# Reading an antibody interface with a bacterial thioredoxin-like protein

A loop glutamate, lying between a helix and a strand, is the landmark of this site on a bacterial thioredoxin-like fold domain-containing protein. The binder is an antibody Fv.

Target sequence: MLNIKILGSGCANCKRLEALARKVVGELGLEAEFEKVTDMNEIMKWPILSTPGLVVNGKVVSYGRIPSEAEIAGWLKSAS

Starting design: VH: QVQLVQSGAEVKKPGASVKVSCKASGYTFTRGNIHWVRQAPGQGLEWMGRIIPAIDLTKYAPRLQDRVTMTRDTSTSTVYMELSSLRSEDTAVYYCARSYTIEDDPSYPGDYWGQGTTVTVSS VL: DVVMTQSPLSLPVTLGQPASISCKSSQSLQLSSGHSFLNWFQQRPGQSPRRLIYKASNRASGVPDRFSGSGSGTDFTLKISRVEAEDVGVYYCMQNAQLPYTFGQGTRLEIK

Modelled complex:
């Protein structure tokens, strides 16, 4: 079971990142659960300089931007 | 509606190989994992492995990894499980199953299982 | 590998009475979300297995509400509030927290 966290307060970019990650999970046929981490105290525990953050199985793979579908696919394949 | 249809029963001698097919229909083939589970007569369920058809990525149970191969053919929406160097303890019903892609989404259909394929290994 | 241990292995029950099945894992099935990735399957005689419960306590679609799951971490329970004739079969717990996925030994439920 993959665990995927979206770190952010629910801004437009955070929603866009979540939608993109869910799209890639569906396209690759992966088994995953998603978490939205919106509490700033919890977000601050992660080593990111800005939101949105993408965390795969406890590892920060991206922050402060919207990655491409190909980048997300690569990180999810490596964690599968 | 989702269906998984498996190939017919097989009788094999020790040392041979068997290849069981699982044809998927009713969904986009590349949007789901296929798992293989076997059950020896009067015994419980044993997970054998899983294939991710979209990326041809496999994981096998450690006990079987030297003897099992899972492949797929996207043009026919079919997954194959091949078990080599057969022994009498490999006599079982072999199931393919499609799992959810996102476990926390209650709108996803339930699991879908093939009808099972009986493989008998006799000396 | 995560070892799944069920008890009892045989469960004779009177129709209309409750039934309870225990499953213990050798490792925590809880991920960082706080959810425990423990499933319960039913296999009726001559049929393919059917998922009843996922994430320890969630009923799969079409599963009657007399089935309930509970527990977290390493200790889990499946309960049937009132056993019906169609509940005869073998019940398996299974973990999908980590690969390889592993099943319990099964609990055979029968009407006495």
């Amino acid at each position: 079971m993959l665990n995927i966290k979206i770190l952010g307060s629910g801004c437009a970019n955070c929603k866009r990142l979540e939608a993109l990650a869910r799209k890639v999970v569906g396209e690759l046929g992966l088994e995953a659960e998603f978490e939205k981490v919106t509490d700033m105290n919890e977000i601050m525990k992660w080593p990111i300089l800005s939101t949105p953050g993408l965390v795969v199985n406890g590892k920060v793979v991206s922050y402060g931007r919207i990655p491409s579908e190909a980048e997300i696919a690569g990180w999810l394949k490596s964690a599968s | 509606q989702v269906q998984l249809v498996q190939s017919g029963a097989e009788v094999k001698k020790p040392g041979a190989s068997v290849k069981v097919s699982c044809k998927a229909s009713g969904y986009t083939f590349t949007r789901g994992n296929i798992h293989w589970v076997r059950q020896a007569p009067g015994q419980g369920l044993e997970w054998m492995g899983r294939i991710i058809p979209a990326i041809d990525l496999t994981k096998y149970a450690p006990r079987l990894q030297d003897r099992v191969t899972m492949t797929r053919d996207t043009s026919t929406s079919t997954v194959y499980m091949e078990l080599s160097s057969l022994r009498s303890e490999d006599t079982a019903v072999y199931y393919c199953a499609r799992s959810y892609t996102i476990e926390d989404d209650p709108s996803y259909p339930g699991d879908y299982w093939g009808q099972g394929t009986t493989v008998t290994v006799s000396s | 590998d995560v070892v799944m241990t069920q008890s009892p292995l045989s469960l004779p029950v009177t129709l209309g009475q409750p039934a309870s099945i225990s499953c213990k894992s050798s490792q925590s099935l809880q991920l960082s979300s706080g959810h425990s990735f423990l499933n319960w399957f039913q296999q009726r005689p001559g049929q393919s297995p059917r998922r009843l419960i996922y994430k320890a306590s969630n009923r799969a679609s079409g599963v009657p509400d007399r089935f309930s799951g509970s527990g977290s971490g390493t200790d889990f329970t499946l309960k049937i509030s009132r056993v019906e004739a169609e509940d005869v079969g073998v019940y398996y717990c299974m973990q999908n927290a980590q690969l390889p996925y592993t099943f319990g030994q099964g609990t055979r439920l029968e009407i006495k």

All structures and binding outcomes here are computed, and none has been tested experimentally. Numbering runs sequentially along each chain.

That glutamate, target E31, starts out hydrogen-bonded to heavy-chain H35 and S99 and light-chain Y101. Each variant is built on, and compared with, the best design so far, called the reference.

## Light-chain S33D

Is the S33D variant predicted to bind worse than the reference? Yes, far worse. In CDR-L1, serine hydrogen-bonds to target E33 and rests against E35. Aspartate yields no reliable model of the complex, so its contacts are unknown, but repulsion from these glutamates is a plausible cause. Serine stays.

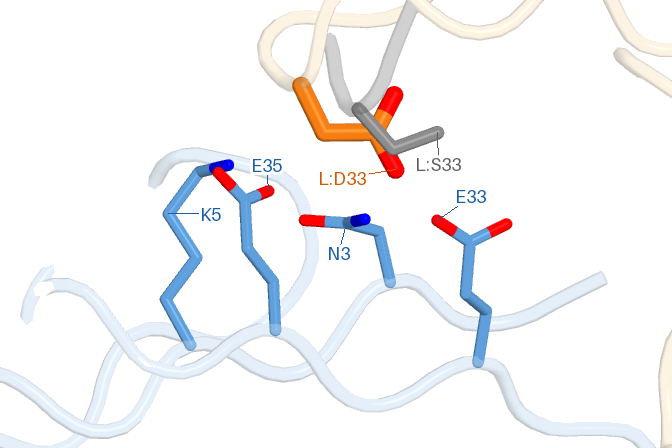
Light-chain S33D near target N3, K5, E33 and E35, with the old side chain gray, the new one orange and target residues blue. The close-ups each come from a single predicted structure, whose polar contacts are dashed; the text follows the consensus of the predictions, so the two can differ.

## Heavy-chain D105S

Would the D105S variant bind better or worse? Better, by prediction, and it becomes the reference. Neither residue at this CDR-H3 position holds a steady contact with the target. Elsewhere, heavy-chain T101 trades packing against target G29 for a hydrogen bond to the L30 backbone, heavy-chain Y108 meets target M1, and light-chain S32 hydrogen-bonds to target E35. Removing a negative charge near an acidic surface may help indirectly.

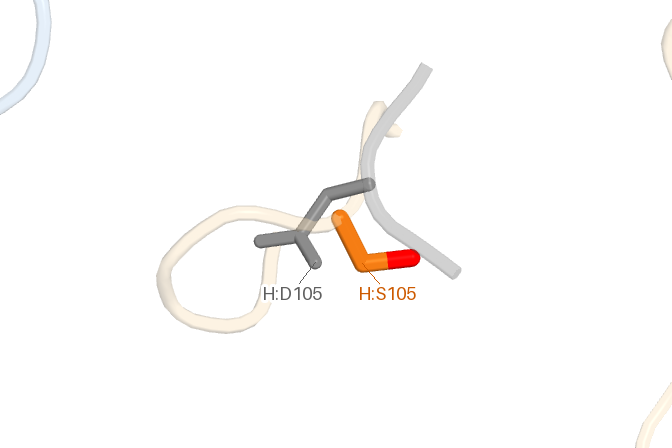
Heavy-chain D105S, with no target residue close enough to be drawn.

## Heavy-chain G32M + S99R + light-chain Y101L

What does G32M + S99R + Y101L do to binding? It weakens predicted binding, so the reference stands. In CDR-H3, arginine forms a salt bridge with target E31 in place of serine's hydrogen bond and packing. In CDR-L3, leucine gives up tyrosine's hydrogen bond to that glutamate. Methionine in CDR-H1, like glycine, only grazes target G29. The salt bridge may be a poor substitute for the original network, though no replacement can be blamed alone.

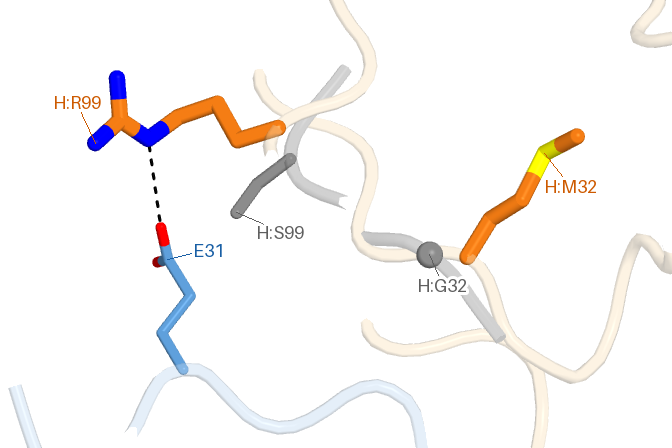
Heavy-chain S99R and G32M with target E31.

## Heavy-chain P106T

What is the expected outcome of P106T? Probably unchanged binding. This CDR-H3 proline only brushes target A32 and E33, whereas threonine settles against M1 and E33. Meanwhile, light-chain L31 loses its contact with target M1, so gain and loss may cancel. Proline is retained.

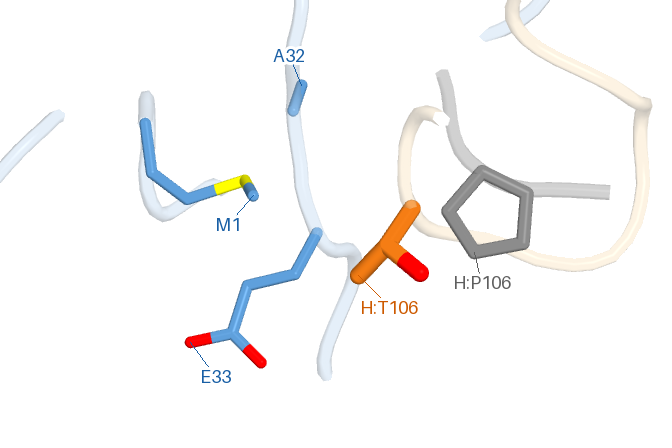
Heavy-chain P106T beside target M1, A32 and E33.

## Heavy-chain L57Y

Is the L57Y variant predicted to bind worse than the reference? Yes, it is worse, and it is dropped. Both side chains at this CDR-H2 position lie against target S80, so the contacts do not explain the decline. The larger, more rigid ring may fit less comfortably.

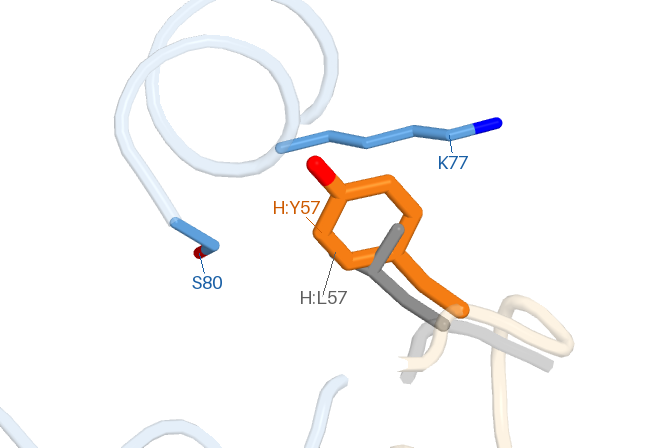
Heavy-chain L57Y beside target K77 and S80.

## Heavy-chain A54Y

Would the A54Y variant bind better or worse? It is modelled as worse than the reference. Alanine in CDR-H2 sits against L28 in a target helix, and tyrosine keeps that contact while also reaching E27. Touching more of the target need not help: the ring may crowd a spot suited to a methyl group. Alanine stays.

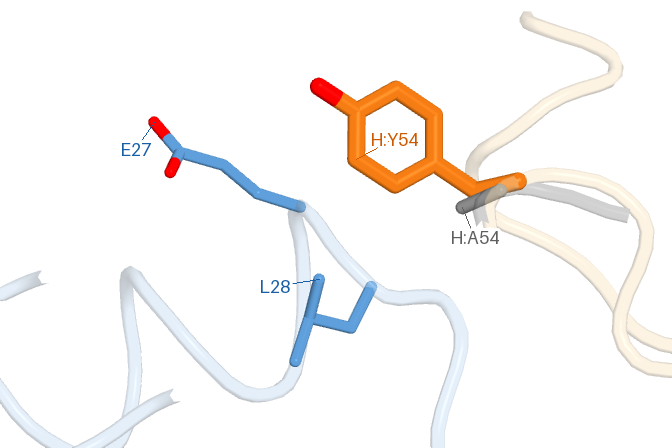
Heavy-chain A54Y next to target E27 and L28.

## Heavy-chain R31G

What does R31G do to binding? It greatly weakens predicted binding and is discarded. The CDR-H1 arginine lies against target G26 and E27, near the end of a helix. With glycine, the antibody cannot be placed with confidence. Lost packing, lost positive charge and a more flexible loop could each contribute.

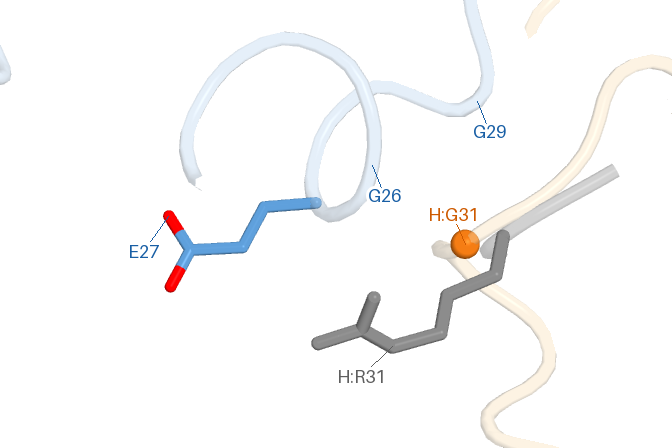
Heavy-chain R31G with target G26, E27 and G29.

## Light-chain F37Y

What is the expected outcome of F37Y? Probably no change in binding. Either ring in CDR-L1 rests on target M1 and E33. Tyrosine adds a hydrogen bond to that glutamate, which light-chain L31 now touches too. The new bond may only repay the cost of taking a hydroxyl out of water. The reference keeps phenylalanine.

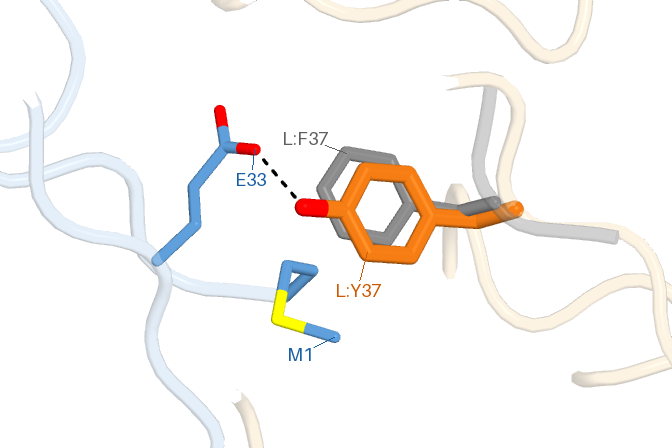
Light-chain F37Y beside target M1 and E33.

## Heavy-chain I55L + light-chain S33T + A97V

Is the I55L + S33T + A97V variant predicted to bind worse? No, it is better, and all three replacements carry forward. In CDR-H2, leucine keeps isoleucine's contact with target K77 and adds nonpolar packing against L28. In CDR-L1, the reference serine touches target E35 and makes a backbone hydrogen bond with it; threonine instead hydrogen-bonds to E33 and lies against both glutamates. Valine in CDR-L3, like alanine, only skims target M1.

Elsewhere, light-chain L31 shifts from target M1 to E33, while heavy-chain R31 and Y108 lose target G26 and M1, respectively. The gain belongs to the combination.

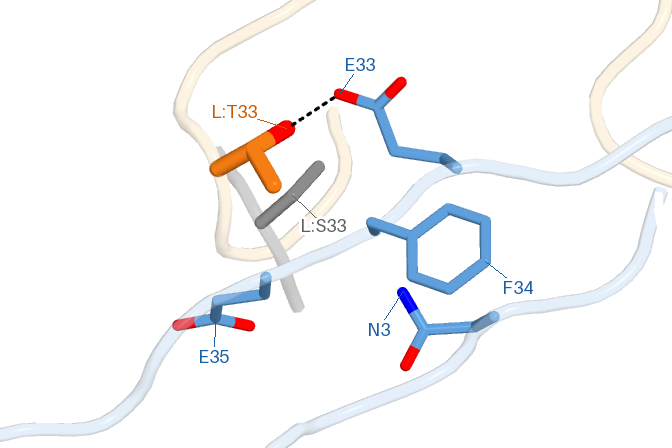
Light-chain S33T with target N3, E33, F34 and E35.

## Light-chain T33S

Would the T33S variant bind better or worse? Neither; the prediction is about the same. Restoring serine exchanges threonine's hydrogen bond and packing for glancing contact with target E33 and E35. This suggests that the preceding gain does not depend on threonine, although it remains in the reference.

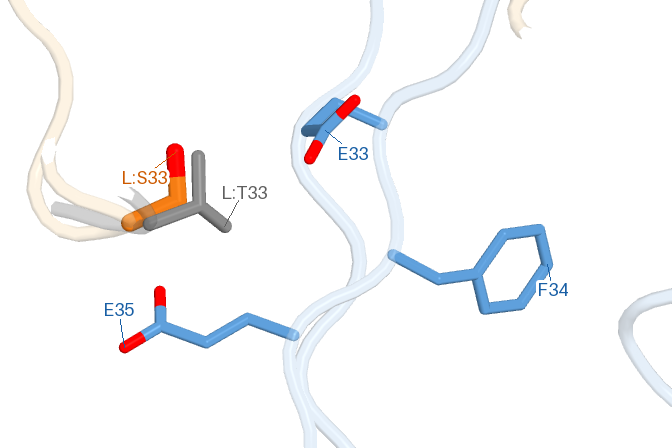
Light-chain T33S near target E33, F34 and E35.

## Heavy-chain L55I + S107Y + light-chain N96D

What does L55I + S107Y + N96D do to binding? It sharply weakens predicted binding, and none is kept. Isoleucine in CDR-H2 holds target K77 but loses L28. In CDR-H3, serine rests against target E31, whereas tyrosine finds no lasting contact. Aspartate in CDR-L3, like asparagine, hardly reaches target M1. A salt bridge also appears between light-chain K55 and target E33. Lost packing, extra bulk and added negative charge are all possible causes that this variant cannot separate.

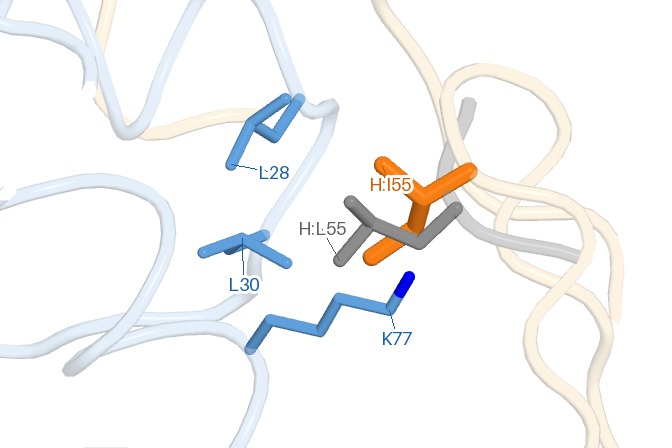
Heavy-chain L55I among target L28, L30 and K77.

## Heavy-chain S107A

What is the expected outcome of S107A? Probably improved binding, making this the new reference. Alanine preserves serine's packing against target E31 and gains a backbone-to-backbone hydrogen bond with L30. Neighbouring heavy-chain P106 now meets target A32 and F34, and light-chain Y101 adds packing against target E31. A small side chain without a hydroxyl may let CDR-H3 sit more snugly against the target loop.

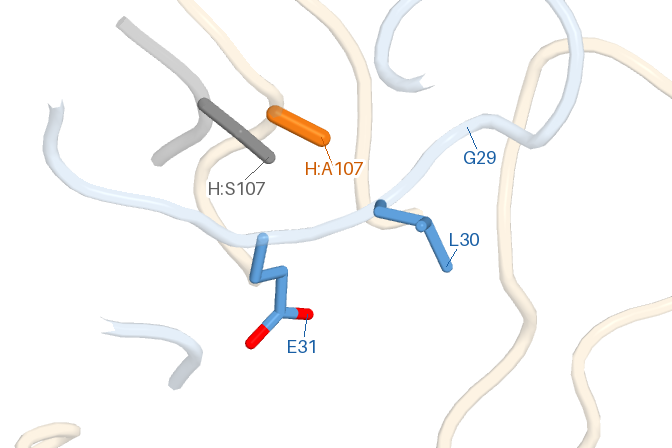
Heavy-chain S107A beside target G29, L30 and E31.

## Heavy-chain L57D

Is the L57D variant predicted to bind worse than the reference? Yes, much worse. The CDR-H2 leucine now lies against target K77 and S80, while aspartate only grazes S80. Light-chain Y101 also loses its packing against target E31. Aspartate forms no salt bridge with the lysine, and since tyrosine also fares worse here, a medium-sized aliphatic side chain seems preferred. Leucine stays.

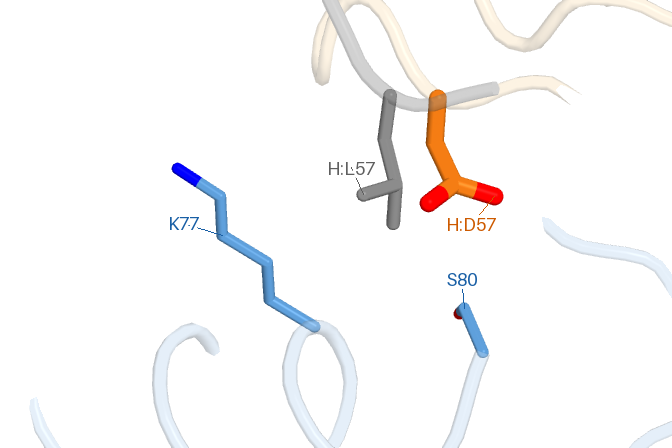
Heavy-chain L57D near target K77 and S80.

## Heavy-chain R31N

Would the R31N variant bind better or worse? Far worse, by prediction, so arginine remains. Both residues touch target E27 from CDR-H1, which leaves the drop unexplained locally. Farther away, heavy-chain L57 loses target K77, and light-chain Y101 loses packing against target E31. Together with the glycine result, this suggests that arginine's length or charge matters.

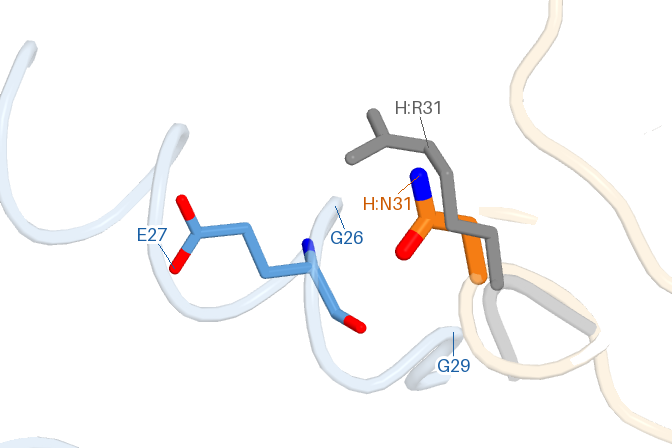
Heavy-chain R31N with target G26, E27 and G29.

## Heavy-chain D104Y + P106T + G110F

What does D104Y + P106T + G110F do to binding? It weakens modelled binding, and these CDR-H3 replacements are set aside. Tyrosine gains packing and a backbone hydrogen bond with target R22, which aspartate scarcely reaches. Threonine gives up proline's fit against target V25, A32 and F34, only brushing A32 and E33. Neither glycine nor phenylalanine steadily engages the target.

Heavy-chain N33 gains a hydrogen bond to target E31, but heavy-chain S99 and A107 lose theirs to target E31 and L30. The loop may be displaced. P106T alone is neutral in an earlier reference, but its share here is unknown.

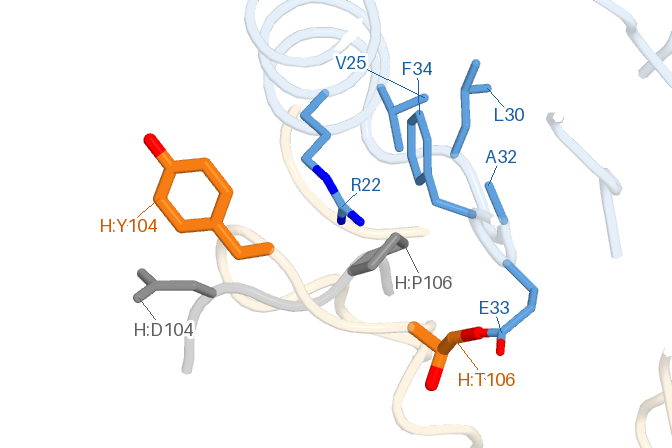
Heavy-chain P106T and D104Y with target R22, V25, L30, A32, E33 and F34.

## Light-chain L31K + F37Y + Y101S

What is the expected outcome of L31K + F37Y + Y101S? Probably greatly diminished binding, so the reference stands. In CDR-L1, lysine touches target E33 as leucine does, without a salt bridge. Tyrosine keeps phenylalanine's packing and hydrogen-bonds to that glutamate, while light-chain H35 loses its own bond to it. In CDR-L3, serine forfeits tyrosine's hydrogen bond and packing with target E31. Both variants that remove light-chain Y101 fare worse, which hints at its importance, although neither isolates it.

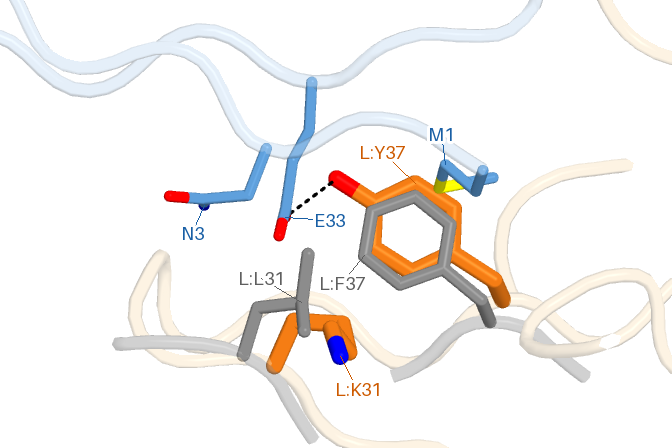
Light-chain F37Y and L31K near target M1, N3 and E33.

## What this target wants from a binder

The best design carries heavy-chain I55L + D105S + S107A and light-chain S33T + A97V. It is predicted to bind far better than the start, with a confidently modelled interface.

Final design: VH: QVQLVQSGAEVKKPGASVKVSCKASGYTFTRGNIHWVRQAPGQGLEWMGRIIPALDLTKYAPRLQDRVTMTRDTSTSTVYMELSSLRSEDTAVYYCARSYTIEDSPAYPGDYWGQGTTVTVSS VL: DVVMTQSPLSLPVTLGQPASISCKSSQSLQLSTGHSFLNWFQQRPGQSPRRLIYKASNRASGVPDRFSGSGSGTDFTLKISRVEAEDVGVYYCMQNVQLPYTFGQGTRLEIK

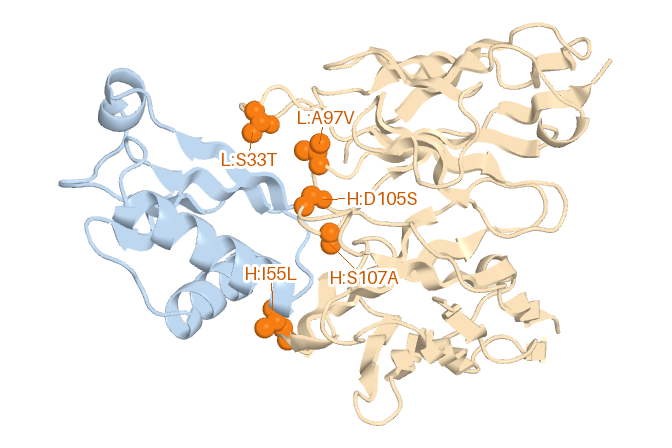
The whole final complex, with the target pale blue, the binder pale orange and side chains that differ from the start as orange spheres.

The predictions favor keeping target E31 surrounded by hydrogen-bonding side chains: heavy-chain H35 and S99 and light-chain Y101. Beside them, they favor a compact CDR-H3, with A107 against the target loop, P106 against target V25, A32 and F34, and serine over aspartate at heavy-chain position 105.

Around the target helices, they favor modest aliphatic side chains at heavy-chain I52, A54, L55 and L57, which cover target L28, L30, K77 and S80, along with heavy-chain R31 against target E27. Along the acidic strand, either serine or threonine suits light-chain position 33. Light-chain S32 and H35 supply hydrogen bonds there, and light-chain position 37 accepts phenylalanine or tyrosine.

The predictions disfavor aspartate at light-chain position 33 or heavy-chain position 57, tyrosine at heavy-chain position 54 or 57, and glycine or asparagine in place of heavy-chain R31. Overall, they favor small adjustments of fit over added bulk or negative charge.